Mutating an antibody Fv against a DUF7793 protein

The target was a DUF7793 domain-containing protein from Flavobacteriales: MQKNAYLENDFCEYWIDEYGVVHEIFKSTFRHLDLPVAKQIVADRLKVSAGVARPLYVELGKATKMDRAANRYLSTGPAMECLTATGILVRDQIEKLGANLYTGFFQPSVPTKFFTDKEKAMTWLRNYTQDALN

The starting Fv had a heavy chain (HC) and a light chain (LC), each numbered sequentially: VH: QVQLLQSGAELVRPGSSVKISCKASGYTFTGHRMHWVKQRPGQGLEWIGQINPKNGKTHYNGNFRDKATLTADKSSSTAYMHLSSLTSEDSAVYFCARFSAAENAFDYWGQGTLVTVSA VL: DIQMTQSPASLSVSVGETVTITCRASENIKYSVIWYQQKQGKSPQLLVYAADNLADGVPSRFSGSGSGTQYSLKINSLQSEDFGSYYCQHNNPKSSTFGAGTKLEIK

In silico complex, binder last:
Amino acid sequence: MQKNAYLENDFCEYWIDEYGVVHEIFKSTFRHLDLPVAKQIVADRLKVSAGVARPLYVELGKATKMDRAANRYLSTGPAMECLTATGILVRDQIEKLGANLYTGFFQPSVPTKFFTDKEKAMTWLRNYTQDALN
Amino acid sequence: QVQLLQSGAELVRPGSSVKISCKASGYTFTGHRMHWVKQRPGQGLEWIGQINPKNGKTHYNGNFRDKATLTADKSSSTAYMHLSSLTSEDSAVYFCARFSAAENAFDYWGQGTLVTVSA
Amino acid sequence: DIQMTQSPASLSVSVGETVTITCRASENIKYSVIWYQQKQGKSPQLLVYAADNLADGVPSRFSGSGSGTQYSLKINSLQSEDFGSYYCQHNNPKSSTFGAGTKLEIK
């Protein structure tokens, strides 16, 4: 899989795949999403997107805790820029993590969906690429 | 290996028309938009327009809307540009170029087709 | 539509020098700038996309930078194979705009 516009910070890896989907993959050591982290995550995603509205694929780290201030920030208009859809891969953590992250992502101006299967998430997200919409 | 192979050079008279082909290989033709670019001798690059081979949709530079017509044939993986009512201003090299959604850029270019309009 | 103003139009430099080419957009383009190299008689080749990402196979002496409306391409330790023309570009879903180009000549 081609990793275009690759960017890494202390929390996430980002790249754009061959279909134009942004991947945002939290590192396995990631534990706590506070407001500074949320601002960094959005800023780096926006840099990777480079002004192009794209679908976003997210894989969260294990045992991720999200502060209320971070959740509020991620629900704002600036955090939703350059998105056409968001697909979030969830596993054994659906019940404990889903309420807080679901609230943070569920208020978006774009389609947002949770998946337990990466291939199904990617198939769904490819309906929201610029080539699919235009 | 991605390749865009364009038709050969054209020597034509003013008022005539020409159709340039761009045959794609090494990738899924309908998965990438195709762009066309003009370059007059010693001059810069000028965007003509684009076509989405999947659905036939086109967008043109306004300067070329009455000059160029873009089409695509899925069965032969070939894009075409038709230039009408040729004048000396149309003498140039014409390139086709593949759009990369990942890079938001033209990642592969054809070799260029020289069109010379001479009385 | 967005205009891309590229400077300088031409530049004569020696091998080993550092070159900077600039491109100004008529509005904030949010890193959506591309750089191409065109050697004489050849097709353009992608060098940089999304302001600062090198395309595959591009030597590390090339770098892109900028934000907002101002963007630059830098060539460190210029090599003889680097002469030719350079173009910036911005792409929207329905349109594309090139800068006027910079001809880089070895002095």
């Amino acid at each position: 899989m081609q990793k275009n516009a690759y960017l890494e910070n202390d929390f996430c890896e980002y790249w754009i795949d061959e279909y134009g989907v942004v991947h945002e993959i939290f590192k396995s050591t990631f534990r706590h999403l506070d407001l500074p982290v949320a601002k960094q995550i959005v800023a780096d995603r926006l840099k990777v997107s480079a002004g192009v509205a794209r679908p976003l694929y997210v894989e969260l780290g294990k045992a991720t805790k999200m502060d209320r201030a971070a959740n509020r920030y991620l629900s704002t208009g600036p955090a939703m820029e350059c998105l056409t859809a968001t697909g979030i891969l969830v596993r054994d953590q659906i019940e404990k993590l889903g309420a807080n992250l679901y609230t943070g992502f569920f208020q978006p101006s774009v389609p947002t969906k949770f998946f337990t299967d990466k291939e199904k998430a990617m198939t769904w997200l490819r309906n929201y690429t610029q080539d699919a919409l235009n | 290996q991605v390749q865009l192979l364009q038709s050969g050079a054209e020597l034509v008279r003013p008022g005539s028309s020409v159709k340039i082909s761009c045959k794609a290989s090494g990738y899924t033709f309908t998965g990438h938009r195709m762009h066309w670019v003009k370059q007059r001798p010693g001059q810069g690059l000028e965007w003509i327009g684009q076509i989405n081979p999947k659905n036939g949709k086109t967008h043109y530079n306004g300067n070329f809307r009455d000059k160029a017509t873009l089409t695509a044939d899925k069965s032969s993986s070939t894009a075409y540009m038709h230039l009408s009512s040729l004048t000396s201003e149309d003498s140039a090299v014409y390139f086709c170029a593949r759009f990369s959604a990942a890079e938001n850029a033209f990642d592969y270019w054809g070799q260029g087709t020289l069109v010379t309009v001479s009385a | 539509d967005i205009q891309m103003t590229q400077s300088p139009a031409s530049l004569s430099v020696s091998v080993g020098e550092t070159v900077t080419i600039t491109c100004r957009a008529s509005e904030n383009i949010k890193y959506s700038v591309i750089w191409y190299q065109q050697k004489q008689g050849k097709s353009p080749q992608l060098l940089v996309y999304a302001a600062d990402n090198l395309a595959d196979g591009v030597p590390s002496r090339f770098s892109g930078s900028g934000s907002g409306t101002q963007y630059s391409l830098k060539i460190n330790s210029l090599q003889s194979e680097d002469f030719g023309s350079y173009y910036c570009q911005h792409n929207n879903p329905k349109s594309s705009t090139f800068g006027a180009g910079t001809k880089l000549e070895i002095k």

All structures and binding effects described here were computed, not measured.

The first mutant, LC K30F with LC Y31F, gave a predicted loss of binding relative to the starting design. Both positions lay in CDR-L1. LC F30 kept the backbone hydrogen bond to target G51 but lost the lysine's packing against that residue. LC F31 still rested on target A50, though no longer on target K47. The more hydrophobic side chains thus packed less extensively, and the starting design remained the running best.

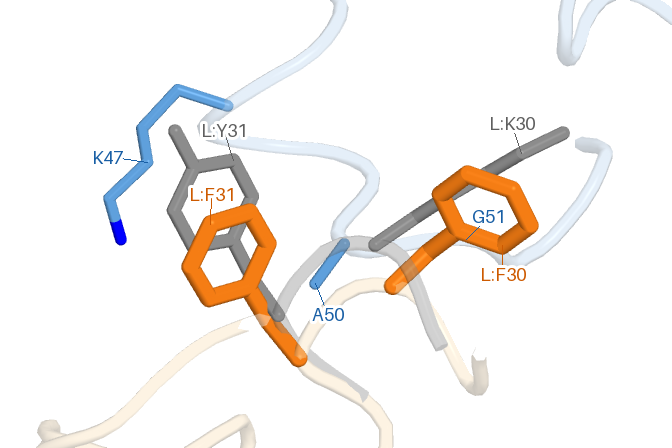
LC K30F and Y31F are shown with target K47, A50 and G51, with old side chains in gray, new ones in orange and target residues in blue. Dashes in these pictures mark polar contacts in a single prediction; only those that persist from model to model count as bonds in the text.

With LC N53R and LC P93T, binding was predicted to strengthen. In CDR-L2, LC R53 preserved the packing on target A5 and added a hydrogen bond to the backbone of target Y6, despite bringing a positive charge near target K47. In CDR-L3, the proline had only grazed target Q130 and N134, whereas the threonine packed against N134. Arginine's reach or threonine's closer fit could have contributed, and both mutations were carried forward.

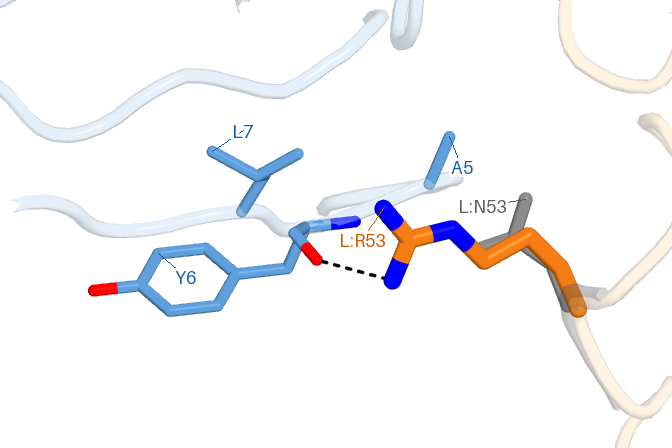
LC N53R is shown with target A5, Y6 and L7.

The mutant combining HC R33A, HC N104S, LC Y31S and LC D52A was modelled as a far weaker binder than the running best. The alanines removed the salt bridges from HC R33, in CDR-H1, to target D131 and from LC D52, in CDR-L2, to target K47. The serines left only glancing contacts where HC N104, in CDR-H3, had packed on target V52 and LC Y31 on target K47 and A50. Hydrogen bonds to the target backbone rearranged elsewhere, apparently without making up for the lost charge pairing and packing.

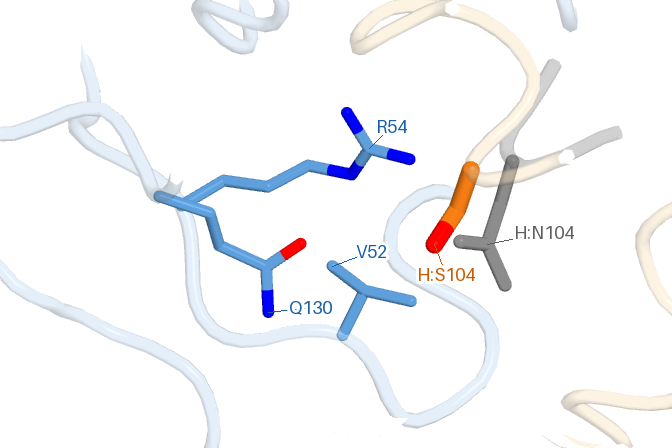
HC N104S is shown with target V52, R54 and Q130.

For LC Y49D, A50T, D52E and R53L, the computed outcome was a large loss. In the running best, the framework residue LC Y49 and nearby LC R53 packed on target A5 and hydrogen-bonded to the backbone of its loop. LC D52 paired with target K47, while LC A50 made little contact. The mutant could not be placed reliably on the target, so its contacts were unknown, although leucine could not have supplied the arginine's side-chain hydrogen bonding.

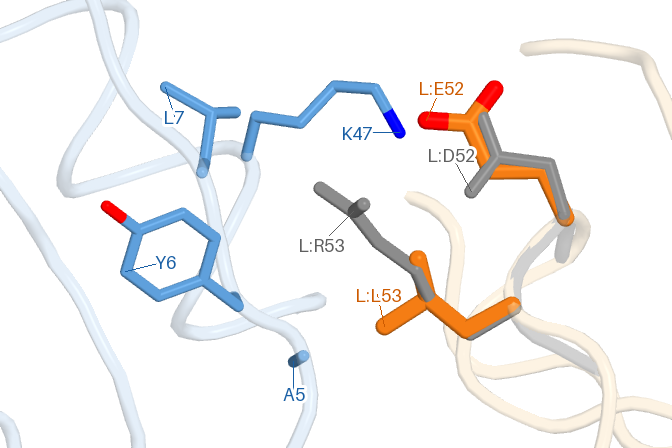
LC R53L and D52E, laid onto the pose of the running best, are shown with target A5, Y6, L7 and K47.

When HC A101I and E103L were introduced, the Fv was expected to bind more tightly. Both lay in CDR-H3. HC I101 retained the backbone hydrogen bond to target R54 and gained packing against target Y19, Q130 and D131. HC L103 settled against target N4, which the glutamate had scarcely reached. The branched aliphatic side chains probably filled spare room, since even polar residues offer surfaces for packing. Both mutations joined the running best.

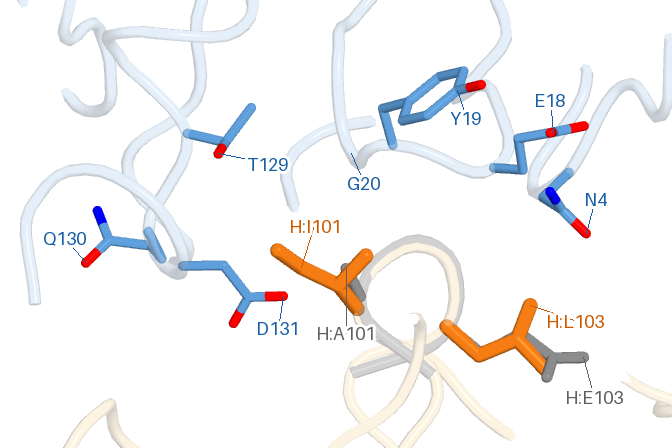
HC A101I and E103L are shown with target residues including N4, Y19, Q130 and D131.

LC S32G with LC S96T produced a much weaker predicted binder. Their own contacts changed little: LC position 32 brushed target A50 before and after, and LC position 96, in CDR-L3, made no lasting contact. Nearby, however, LC K30 lost its backbone hydrogen bond to target G51, and LC Y31 moved from target K47 and A50 to G51 and V52. LC R53 gained a hydrogen bond to the backbone of target K47. Glycine may have let CDR-L1 shift in this sequence context, but its effect was not isolated.

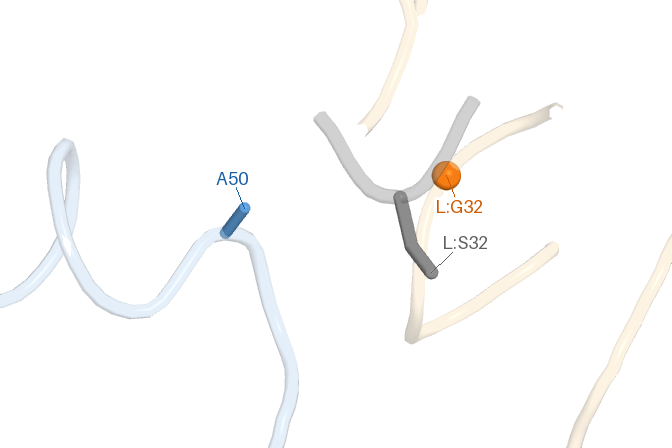
LC S32G is shown with target A50.

The predicted result of HC R33H, HC I101W, HC A102Y and LC T93A was a large drop in binding. The histidine gave up the salt bridge to target D131, and the tryptophan kept only target Q130 among the isoleucine's packing partners. LC A93 lost the threonine's contact, which in the running best was also with target Q130. HC Y102 hydrogen-bonded to target Q2 and packed on Q2 and I16, but neither it nor HC L103 still packed on target N4, and LC K30 left target G51 for E81. The bulky rings may have displaced their neighbours.

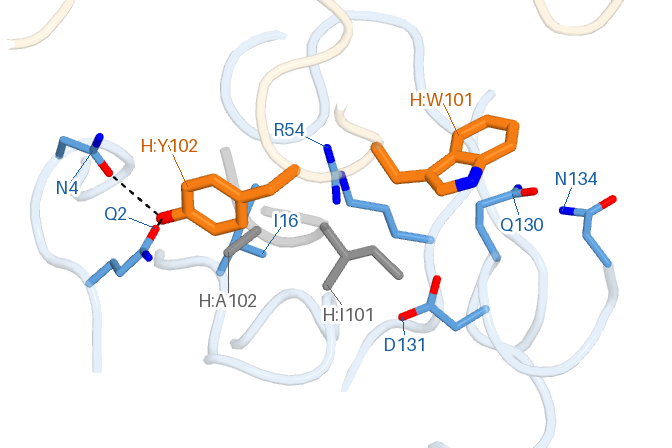
HC I101W and A102Y are shown with target Q2, N4, I16, R54, Q130, D131 and N134.

With HC A102S and LC K94R, binding was expected to stay about the same. HC S102 kept the backbone hydrogen bond to target R54 and replaced alanine's packing on target N4 with hydrogen bonds to N4 and to the backbone of target I16 and D17. In CDR-L3, LC R94 just reached target N134, where the lysine had made no stable contact. The added hydrogen bonds brought no evident benefit, perhaps because burying a hydroxyl costs its bonds to water. The running best was unchanged.

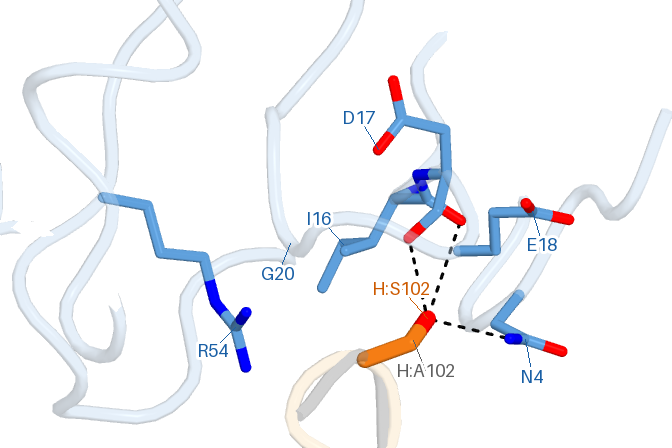
HC A102S is shown with target N4, I16, D17, E18, G20 and R54.

The mutant pairing HC S100N with LC K94R was computed to bind about as well as the running best. Neither serine nor asparagine at HC position 100, in CDR-H3, engaged the target consistently, and LC R94 again only skimmed target N134. Both sites seemed peripheral, and the mutant was set aside.

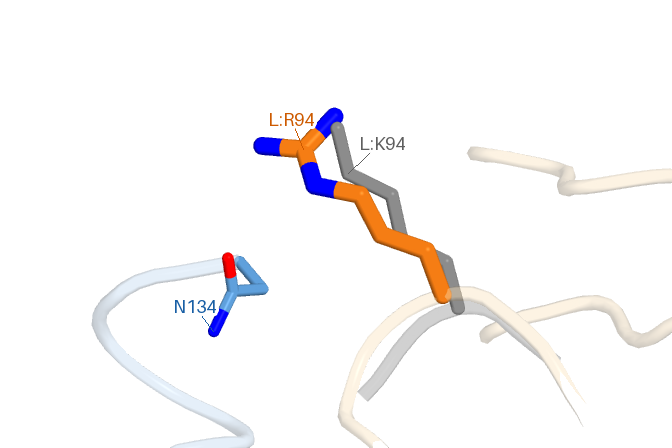
LC K94R is shown with target N134.

For HC N104R together with LC Y31R, S32G and R53S, the prediction was a severe loss. These mutations replaced residues that had packed on target V52, K47, A50 and A5, including the arginine bonded to the backbone of target Y6. No dependable bound structure emerged. Repulsion between LC R31 and target K47 was plausible, but could not be separated from the other changes.

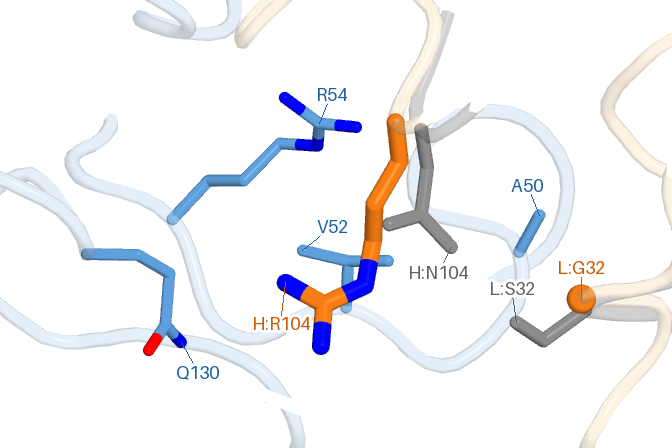
HC N104R and LC S32G are shown with target A50, V52, R54 and Q130.

When HC L103Y was combined with LC Y31R, S32M and D52N, modelled binding weakened greatly. The mutant gave up the leucine lying against target N4, the tyrosine against target K47 and A50, and the negative charge paired with K47. It also put a longer side chain near target A50. Its position on the target was uncertain, so poorer charge matching and crowding remained only possible explanations.

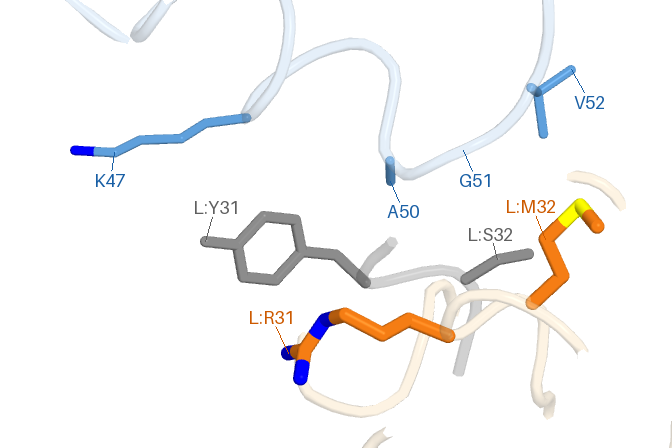
LC S32M and Y31R are shown with target K47, A50, G51 and V52.

LC S32G with LC D52S made a far poorer binder in the prediction. LC S52 could not form the salt bridge to target K47, and LC G32 lost the serine's faint contact with target A50. LC K30 released target G51, while LC Y31 again left target K47 and packed on G51 and V52. A new hydrogen bond from LC R53 to the backbone of target K47 apparently did not compensate.

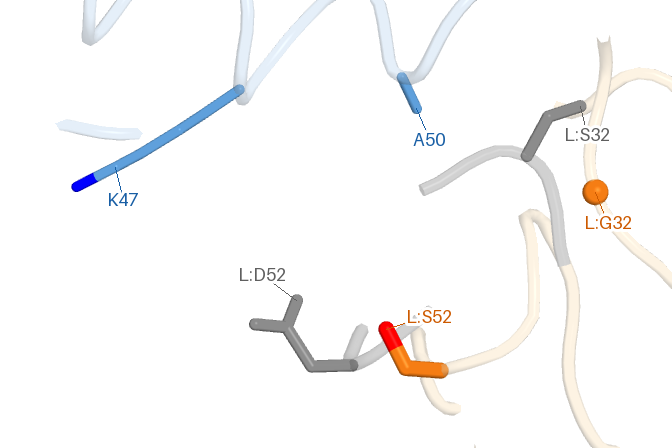
LC D52S and S32G are shown with target K47 and A50.

The computed outcome for HC S100N and LC V33L was neither gain nor loss. HC position 100 and LC position 33, the latter in CDR-L1, lacked stable target contacts both before and after mutation, consistent with the neutral result. The running best stayed as it was.

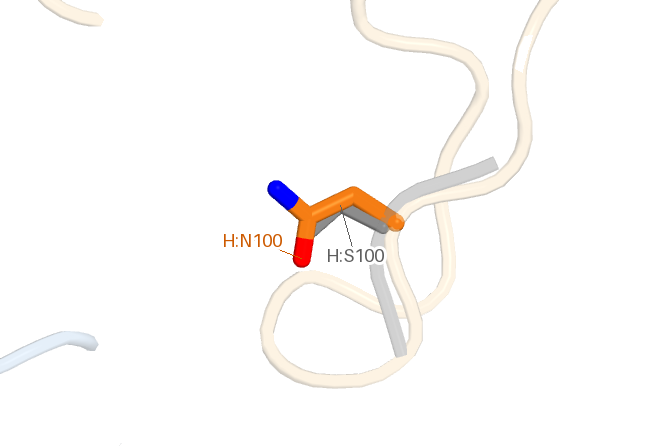
HC S100N is shown, with no target residue close enough to be drawn.

When HC S100N, HC A102S, LC S32G and LC V33L were applied together, binding was predicted to improve. HC S102 again traded packing on target N4 for hydrogen bonds to N4 and the backbone of target I16 and D17, while keeping its bond to target R54. HC N100 and LC L33 made no lasting contact, and LC G32 touched target A50 only lightly, as the serine had. This time LC K30 and Y31 kept their contacts despite the glycine, possibly because the adjacent leucine supported the loop. The contacts did not fully explain the gain, since each mutation had previously appeared only in mutants predicted to be neutral or much weaker. All four were retained.

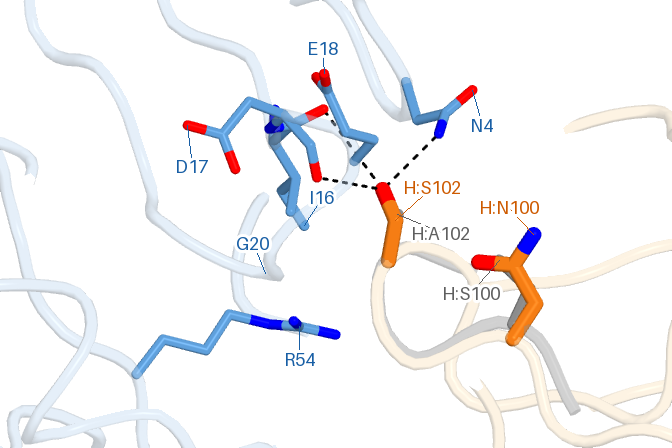
HC A102S and S100N are shown with target N4, I16, D17, E18, G20 and R54.

This mutant was the best design overall, with a confidently modelled interface and far better predicted binding than the start. It carried HC S100N, A101I, A102S and E103L, and LC S32G, V33L, N53R and P93T.

Its sequence was: VH: QVQLLQSGAELVRPGSSVKISCKASGYTFTGHRMHWVKQRPGQGLEWIGQINPKNGKTHYNGNFRDKATLTADKSSSTAYMHLSSLTSEDSAVYFCARFNISLNAFDYWGQGTLVTVSA VL: DIQMTQSPASLSVSVGETVTITCRASENIKYGLIWYQQKQGKSPQLLVYAADRLADGVPSRFSGSGSGTQYSLKINSLQSEDFGSYYCQHNNTKSSTFGAGTKLEIK

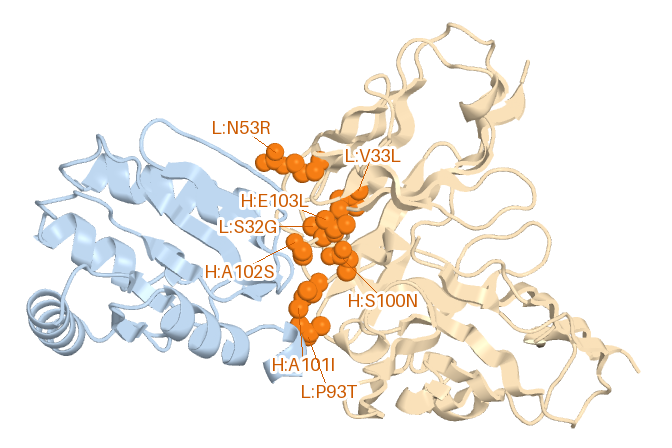
The whole final complex is shown with the target in pale blue, the Fv in pale orange and the side chains that differ from the start as orange spheres.

The predictions favoured a binder that kept complementary charges, with HC R33 facing target D131 and LC D52 facing target K47. In CDR-H3, whose backbone bonded to target R54, they favoured branched aliphatic side chains at HC 101 and 103, a small residue at HC 102, and HC N104 against target V52. On the light chain, they favoured K30 and Y31 against target K47, A50 and G51, LC Y49 and R53 bonding to the backbone of target A5 and Y6, and LC T93 by the target's C-terminal end. Mutants that removed the salt bridges, put aromatic rings at HC 101 to 103 or replaced LC Y31 were all disfavoured, though each carried several changes. Glycine at LC 32 was favoured only in combination with LC L33, HC N100 and HC S102.